The target is bacterial 5-hydroxyisourate hydrolase.

Target sequence: MRNPILILLILFSTFIQAQEKYQLSSHILDISQGKPAPNVKIALSKQDKNQNWVLIDEKYTDNNGRIKDFLKEESNKNNNGVYKLTFYITPYFEKLKQKTFYPFIEVVFEIKDNQHYHIPITLSPYGYSTYRGN

Starting nanobody, numbered sequentially along the chain: QVQLVESGGGLVQAGGSLRLSCAASGSTVAGSEMGWYRQAPGKQRELVATIFINGNTIYADSVKGRFTISRDNAKNTVYLQMNSLKPEDTAVYYCRHLDPDSEDDPFYWGQGTQVTVSS

Structure prediction before any mutation:
Amino acid sequence: MRNPILILLILFSTFIQAQEKYQLSSHILDISQGKPAPNVKIALSKQDKNQNWVLIDEKYTDNNGRIKDFLKEESNKNNNGVYKLTFYITPYFEKLKQKTFYPFIEVVFEIKDNQHYHIPITLSPYGYSTYRGN
Amino acid sequence: QVQLVESGGGLVQAGGSLRLSCAASGSTVAGSEMGWYRQAPGKQRELVATIFINGNTIYADSVKGRFTISRDNAKNTVYLQMNSLKPEDTAVYYCRHLDPDSEDDPFYWGQGTQVTVSS
């Protein structure tokens, strides 16, 4: 029969992981291909008191063009501040043998509360759109 | 569920014009990024035109100055006005709705409408 201590430890581990929450997500949607854009680097920076950008995280989009785990939520602090996402899209288009107008794209926004922020970008080599999603 | 129904395709002589329509249901065109794509036989589907939520537009180089995307929010319909048509414009044209908040596939496609341009 199963060891009850082992079962409890497995459930505890799963419970801890299921409670981990992130306040910021992004999504790259390549409208030139009509597909998500996988393996694109996105850098997250936070503005300090001198208005300089401090890199705080850097991740690659998954197979669905998403990053779901920016800005871990912690109960004893907030993530309020001015942030910038930098989308390093040139290498992505180079692999598709497409020229792009954009060397990279920067999106600056402010977090002012504990709500979730979703910052998608719809992308072509010569035009993009971004907005706050849900 | 978002559904898109294209119409207005057909056979036209080079230099002629056609207007494609895309009637949407299950979402509003005013609140959505909408686009037109085309696929010729043996080729990949390519973007023709996009109208963004704010109303700004982009066009493929091959259609700039000849094609115009527009929307009628009251009719929940997107249009593609195609002028000065060339045989190279022959393709199946697809309307596309984009929902960037979707947990699944954010791209919704119509069934397509055939445009054939004869020389």

All structures and changes in binding described here are computed, not measured.

## Mutant 1

Q: What does Pro100 to Tyr, in the binder's CDR3, do?

A: Computed binding is essentially unchanged, so the starting design remains the reference. Proline packs against target Pro120 and Tyr131, and its backbone hydrogen-bonds to target His27 and His118. Tyrosine keeps only the Tyr131 contact but reaches target Thr122, apparently an even trade.

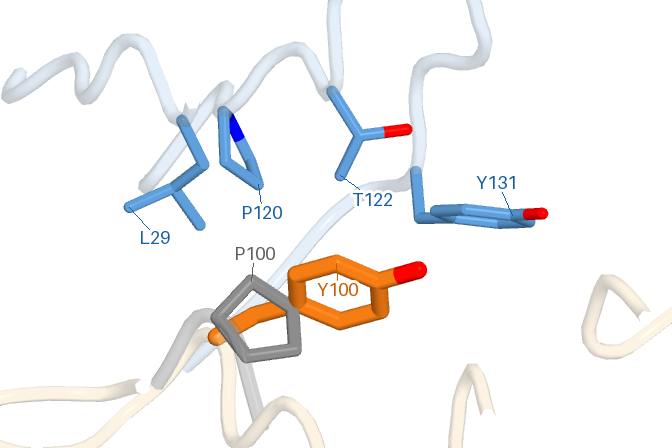
Pro100 to Tyr, with the old side chain gray, the new one orange, and target Leu29, Pro120, Thr122 and Tyr131 blue. Only one of the repeated predictions is pictured each time, with dashes for its possible hydrogen bonds; only those that persist from model to model count as bonds in the text.

## Mutant 2

Q: What follows from Thr28 to Asn (CDR1), Phe52 to Leu (CDR2), and Leu98 to Ile and Asp101 to Leu (CDR3)?

A: The mutant is predicted to bind more weakly. Phe52 lies against target Ile31, Tyr128 and Ser129, whereas leucine only grazes Ser129. Ile98 loosens the packing on target Leu29 and Thr122. Leu101 trades hydrogen bonds to target Asn134 for packing on Tyr131, and position 28 makes no lasting contact. The poorer fit at 52 and 98 is a plausible cause.

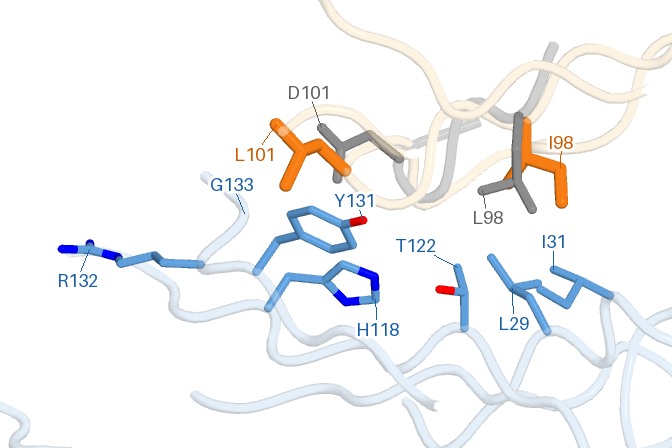
Asp101 to Leu and Leu98 to Ile, near target Leu29, Thr122, Tyr131 and Gly133.

## Mutant 3

Q: How does the binder fare with Thr50 to His, Phe52 to Leu and Tyr59 to His in CDR2, plus Leu98 to Phe?

A: It ranks lower, and no reliable complex is predicted. In the reference, Thr50 and Phe52 both rest on target Ile31, while Tyr59 has no stable partner. Rings at 50 and 98 may crowd the interface, but no new contacts are available to check this.

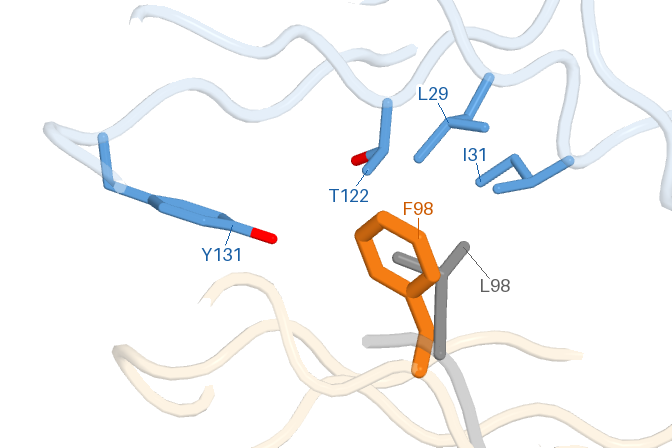
Leu98 to Phe, overlaid on the reference pose beside target Leu29, Ile31 and Thr122.

## Mutant 4

Q: What about Ala30 to Ser and Glu33 to Asp in CDR1, with Pro100 to Leu and Asp101 to Leu?

A: Computed binding goes down. Glu33 hydrogen-bonds to and packs on target Thr122, but the shorter aspartate bonds to Ser129 instead. Leu100 packs more widely yet lacks proline's backbone bonds, Leu101 keeps only target Gly133, and position 30 stays off the interface. The lost hydrogen bonds may outweigh the added packing.

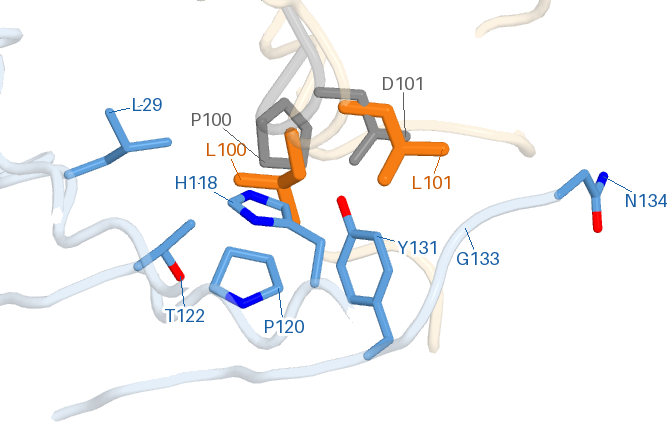
Pro100 to Leu and Asp101 to Leu, with target Leu29, Pro120, Thr122, Tyr131 and Gly133.

## Mutant 5

Q: What happens with Glu33 to His, Ile58 to Asn (CDR2), Asp101 to Leu and Pro106 to Val (CDR3)?

A: This mutant is far inferior by the score, and its placement is uncertain. The reference's Pro106 packs on target Leu29, while Ile58 only brushes the surface. Losing the glutamate that bonds to target Thr122 could matter, though no replacement is isolated.

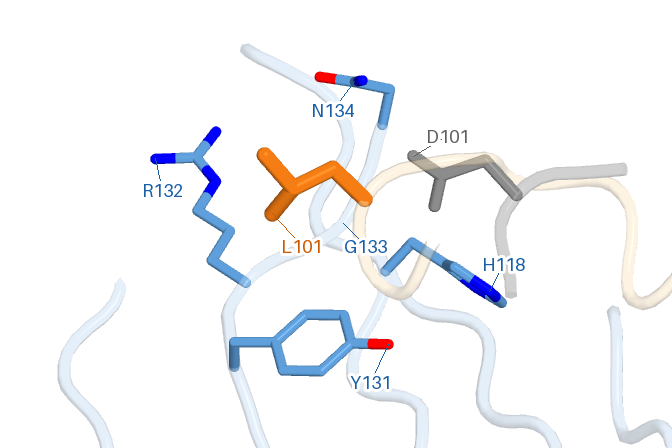
Asp101 to Leu, superimposed on the reference pose near target Tyr131, Gly133 and Asn134.

## Mutant 6

Q: How do Glu33 to Thr, Thr50 to Lys, Pro100 to Ile and Asp101 to Ser combine?

A: Predicted binding is much weaker, with no dependable pose. Threonine may be too short to reach target Thr122, and Lys50 would put a charge beside the hydrophobic target Ile31. The contacts of binder Pro100 and Asp101 are also at stake.

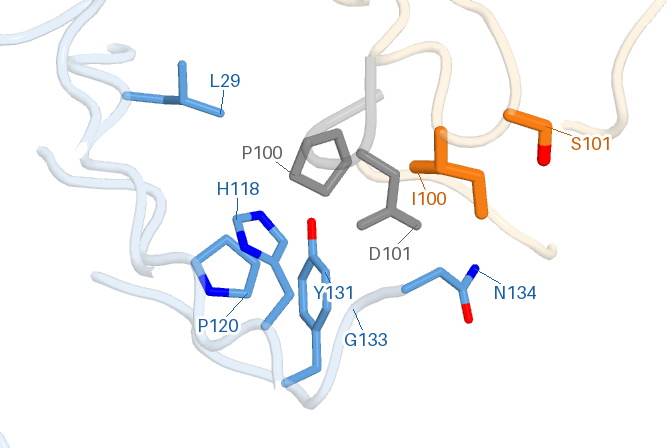
Pro100 to Ile and Asp101 to Ser, laid over the reference pose by target Pro120, Tyr131 and Asn134.

## Mutant 7

Q: What comes of Gly31 to Asp in CDR1, with Asp101 to Leu and Asp105 to Asn in CDR3?

A: Computed binding goes up, and this becomes the reference. Leu101 gives up the bonds to target Asn134 and packs on Pro120 and Gly133. Binder Glu33 gains a hydrogen bond and packing with target Tyr131, while Leu98 and Pro100 lose some contacts. Neither 31 nor 105 touches the target steadily. Leu101 also appeared in three lower-ranked mutants, so its value may depend on its companions.

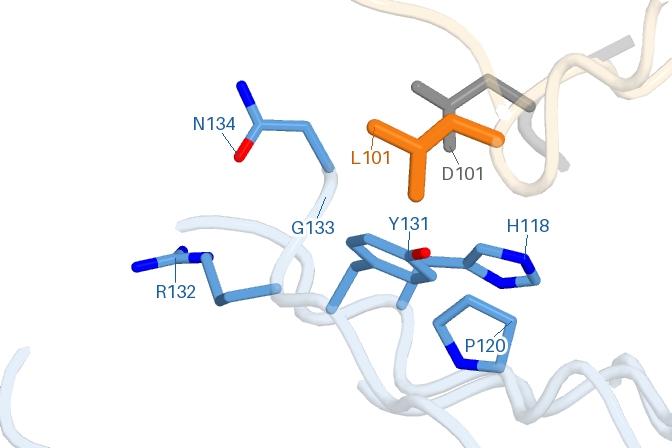
Asp101 to Leu, beside target Pro120, Gly133 and Asn134.

## Mutant 8

Q: What is the effect of Arg96 to Lys, Leu98 to Arg, Pro100 to Ser and Asp104 to Asn, all in CDR3?

A: The mutant ranks far lower and cannot be placed with confidence. In the reference, Leu98 packs on target Thr122 and Pro100 on Tyr131, Arg96 skims Ile31, and the Asp104 backbone bonds to Arg66. Charged or polar groups at 98 and 100 probably suit these packing sites poorly.

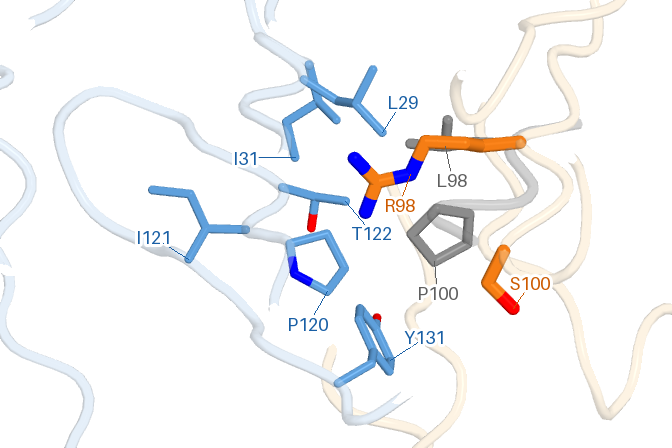
Pro100 to Ser and Leu98 to Arg, overlaid on the reference pose with target Leu29, Thr122 and Tyr131.

## Mutant 9

Q: How does the binder respond to Glu33 to Met, Ile53 to Val (CDR2) and Asp104 to His?

A: Computed binding drops sharply, and no trustworthy pose emerges. Methionine cannot reproduce glutamate's hydrogen bonds to target Thr122 and Tyr131, and valine offers less surface to Tyr131 than isoleucine does. Either could contribute, as could removing a negative charge near target Arg66.

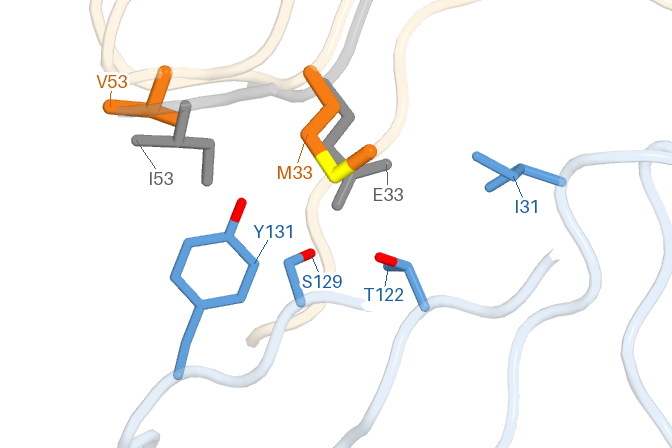
Glu33 to Met and Ile53 to Val, near target Thr122, Ser129 and Tyr131.

## Mutant 10

Q: What do Phe52 to Gln, Ile58 to Leu and Asp104 to Gln do?

A: The result is inferior by the score. Gln52 leaves target Ile31 and scarcely meets Ser129, and binder Thr50 loses Ile31 too. Leu58 remains marginal, and Gln104 keeps the backbone bond to target Arg66. Uncovering Ile31 is the likeliest cost.

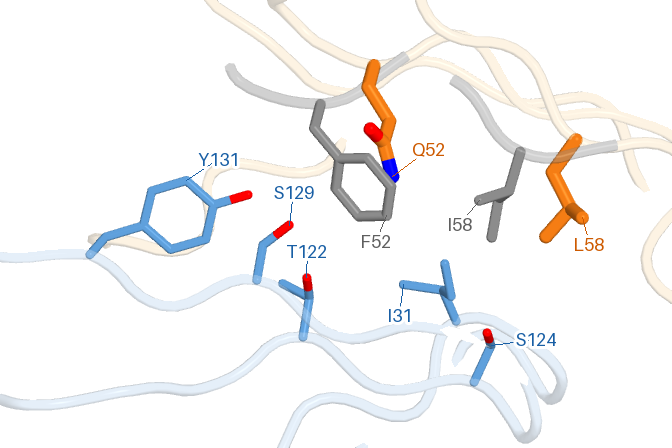
Phe52 to Gln and Ile58 to Leu, with target Ile31, Ser124 and Ser129.

## Mutant 11

Q: What results from Ile53 to Leu and Asn54 to Asp in CDR2, with Pro100 to Val and Pro106 to Lys?

A: The mutant is predicted to bind much more tightly and becomes the reference. Leu53 and Val100 keep the packing on target Tyr131, Asp54 makes no steady contact, and Lys106 gives up target Leu29. Elsewhere in the binder, Leu98 regains Leu29, Glu103 bonds to target His116, and Leu101 leaves target Pro120 but pairs backbones with Asn134. Removing two prolines may let CDR3 settle better, although the four replacements cannot be separated.

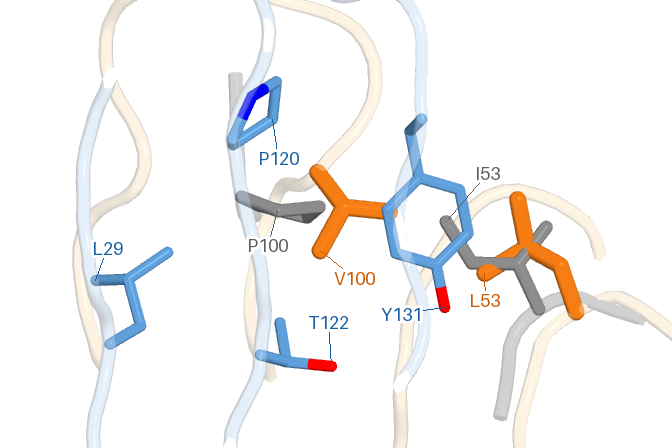
Pro100 to Val and Ile53 to Leu, beside target Pro120, Thr122 and Tyr131.

## Mutant 12

Q: What about Phe52 to Asn, with Leu101 to Asp, Glu103 to Asp and Asn105 to His in CDR3?

A: It ranks far lower. Asn52 bonds to target Ser129 but abandons Ile31, and Asp101 swaps packing on Tyr131 for more bonds to Asn134. Asp103 forms a salt bridge with target Arg66 but loses His116 and His118. Asn105, which in this reference hydrogen-bonds to target His27 and His118, gives way to a histidine that bonds only to His27. The new polar contacts apparently do not repay the losses.

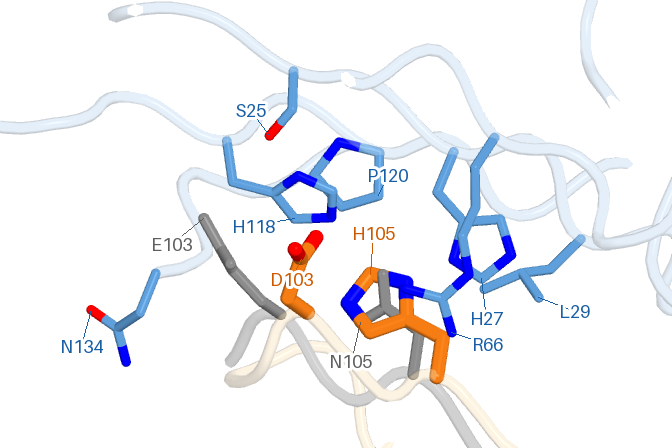
Asn105 to His and Glu103 to Asp, with target His27, Arg66 and His118.

## Mutant 13

Q: What follows from Leu98 to Tyr, Glu103 to Gln and Asn105 to Arg?

A: Computed binding falls steeply, leaving no credible pose. Leu98 and Asn105 both lie against target Leu29 in the reference, so larger side chains may not fit. Gln103 also removes a charge beside target His116.

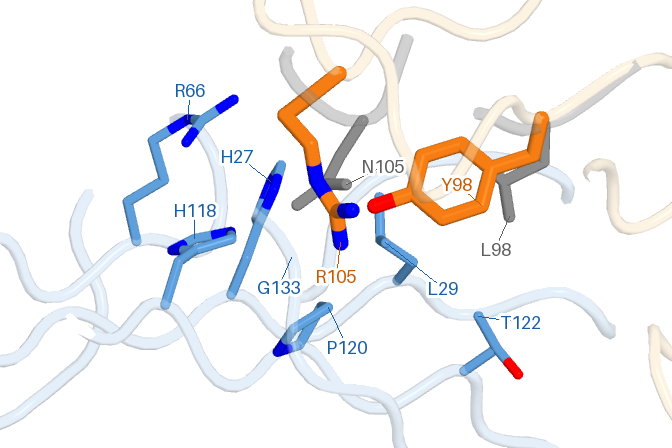
Asn105 to Arg and Leu98 to Tyr, superimposed on the reference pose near target His27, Leu29, His118 and Thr122.

## Mutant 14

Q: How does the binder do with Tyr59 to Ala, Leu101 to Asn and Phe107 to Met (CDR3)?

A: It is predicted to bind far more weakly. Met107 keeps target Leu29 and Gly34 but loses Lys35. Asn101 adds a backbone bond to target Asn134 and drops Tyr131. Reduced packing may be responsible, though Tyr59, which has no steady target contact, could support the binder's own fold.

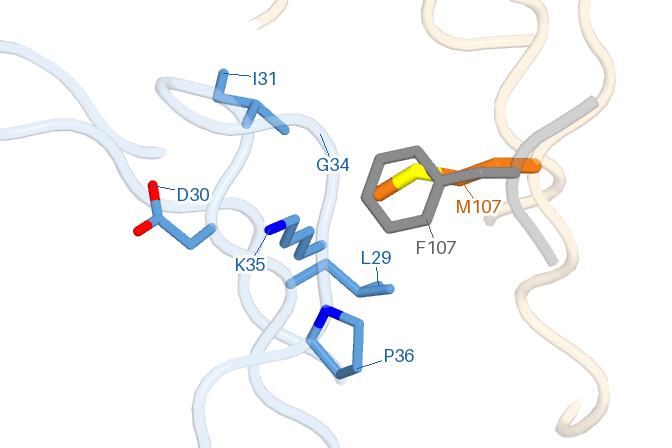
Phe107 to Met, with target Leu29, Gly34 and Lys35.

## Mutant 15

Q: What does Thr50 to Asn do alone?

A: It is superior by the score and is carried forward as the reference. The gain belongs to this one CDR2 replacement, but the contacts do not explain it, since both side chains pack on target Ile31.

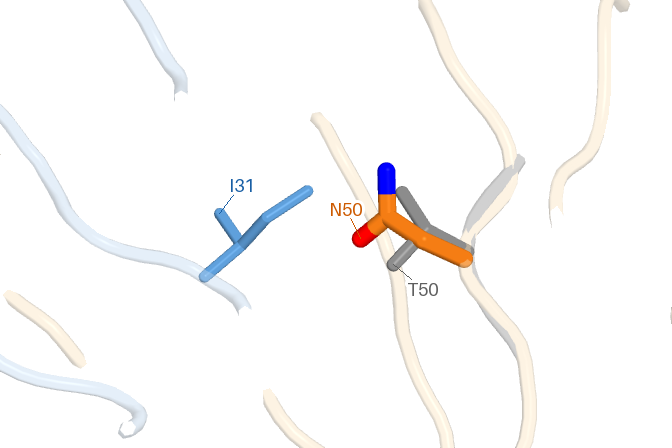
Thr50 to Asn, beside target Ile31.

## Mutant 16

Q: What happens with Leu98 to Asn, Ser102 to Leu and Asn105 to Tyr in CDR3?

A: Computed binding goes down a long way. Asn98 hardly reaches target Leu29 and Thr122, and Leu102 loses serine's backbone pairing with Gly133. Tyr105 still packs on target His27 and Leu29 but bonds to neither His27 nor His118. A new salt bridge from binder Asp104 to target Arg66 seems insufficient compensation.

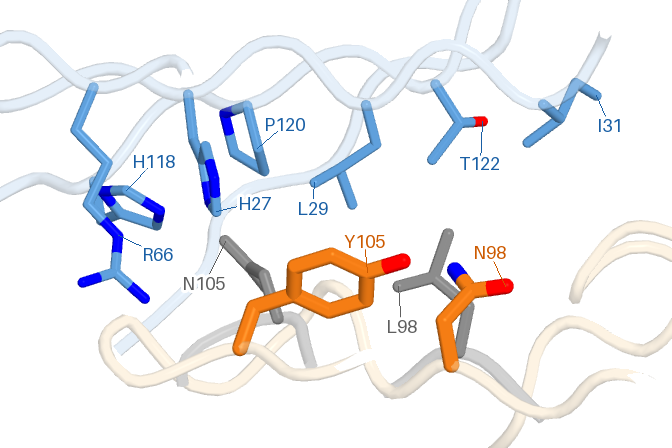
Asn105 to Tyr and Leu98 to Asn, near target His27, Leu29, His118 and Thr122.

## Mutant 17

Q: What comes of Phe52 to Met, Ile58 to Leu, Leu98 to Ile and Glu103 to Arg?

A: The mutant ranks lower. Met52 loses target Ile31 and Tyr128, and Ile98 again makes only glancing contact. Leu58 picks up target Tyr126, while Arg103 bonds to the Asn134 backbone but no longer to His116. Looser packing at 52 and 98 may again be the cause.

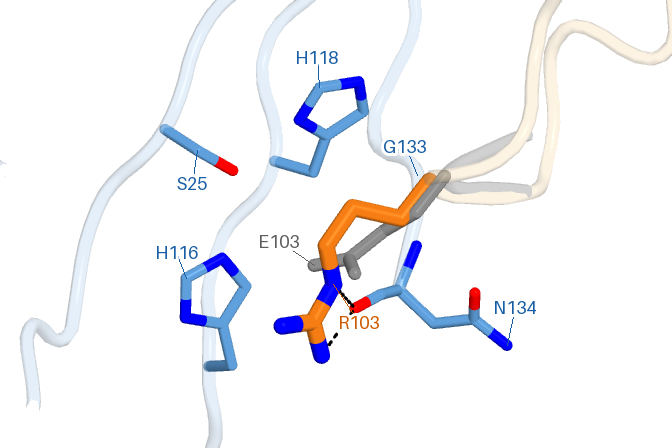
Glu103 to Arg, with target His116, His118 and Asn134.

## What the predictions favor

Mutant 15 is the best overall and is predicted to bind far more tightly than the start. It carries Gly31 to Asp, Thr50 to Asn, Ile53 to Leu, Asn54 to Asp, Pro100 to Val, Asp101 to Leu, Asp105 to Asn and Pro106 to Lys.

Final sequence: QVQLVESGGGLVQAGGSLRLSCAASGSTVADSEMGWYRQAPGKQRELVANIFLDGNTIYADSVKGRFTISRDNAKNTVYLQMNSLKPEDTAVYYCRHLDVLSEDNKFYWGQGTQVTVSS

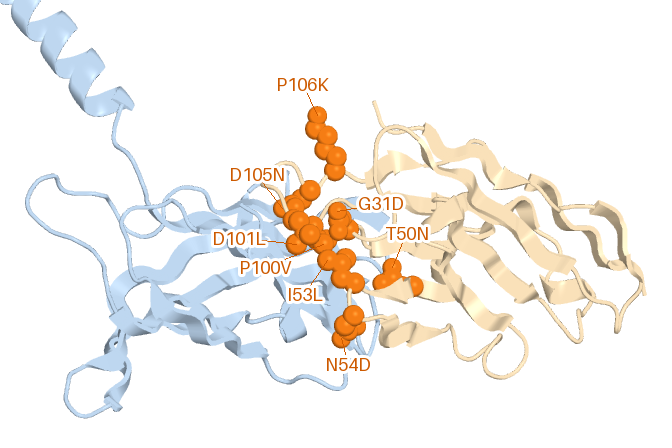
The final complex, with the target pale blue, the binder pale orange, and side chains that differ from the start as orange spheres.

The predictions favor close packing over target Leu29, Ile31 and Gly34, supplied by binder Phe52, Leu98 and Phe107 and by framework Tyr37, Leu47 and Trp109. Binder position 50 prefers asparagine to threonine. Target Tyr131 suits aliphatic side chains at binder 53, 100 and 101.

The favored polar contacts are binder Glu33 to target Thr122 and Tyr131, Glu103 to His116, and Asn105 to His27 and His118. The CDR3 backbone adds bonds to target Arg66 and Gly133.

The predictions argue against replacing binder Glu33, Phe52 or Leu98, placing bulky residues at 50 or 105, and trading packing for extra polar bonds. Every mutant that did so at those positions ranked lower, though always alongside other replacements, so each individual preference remains an inference.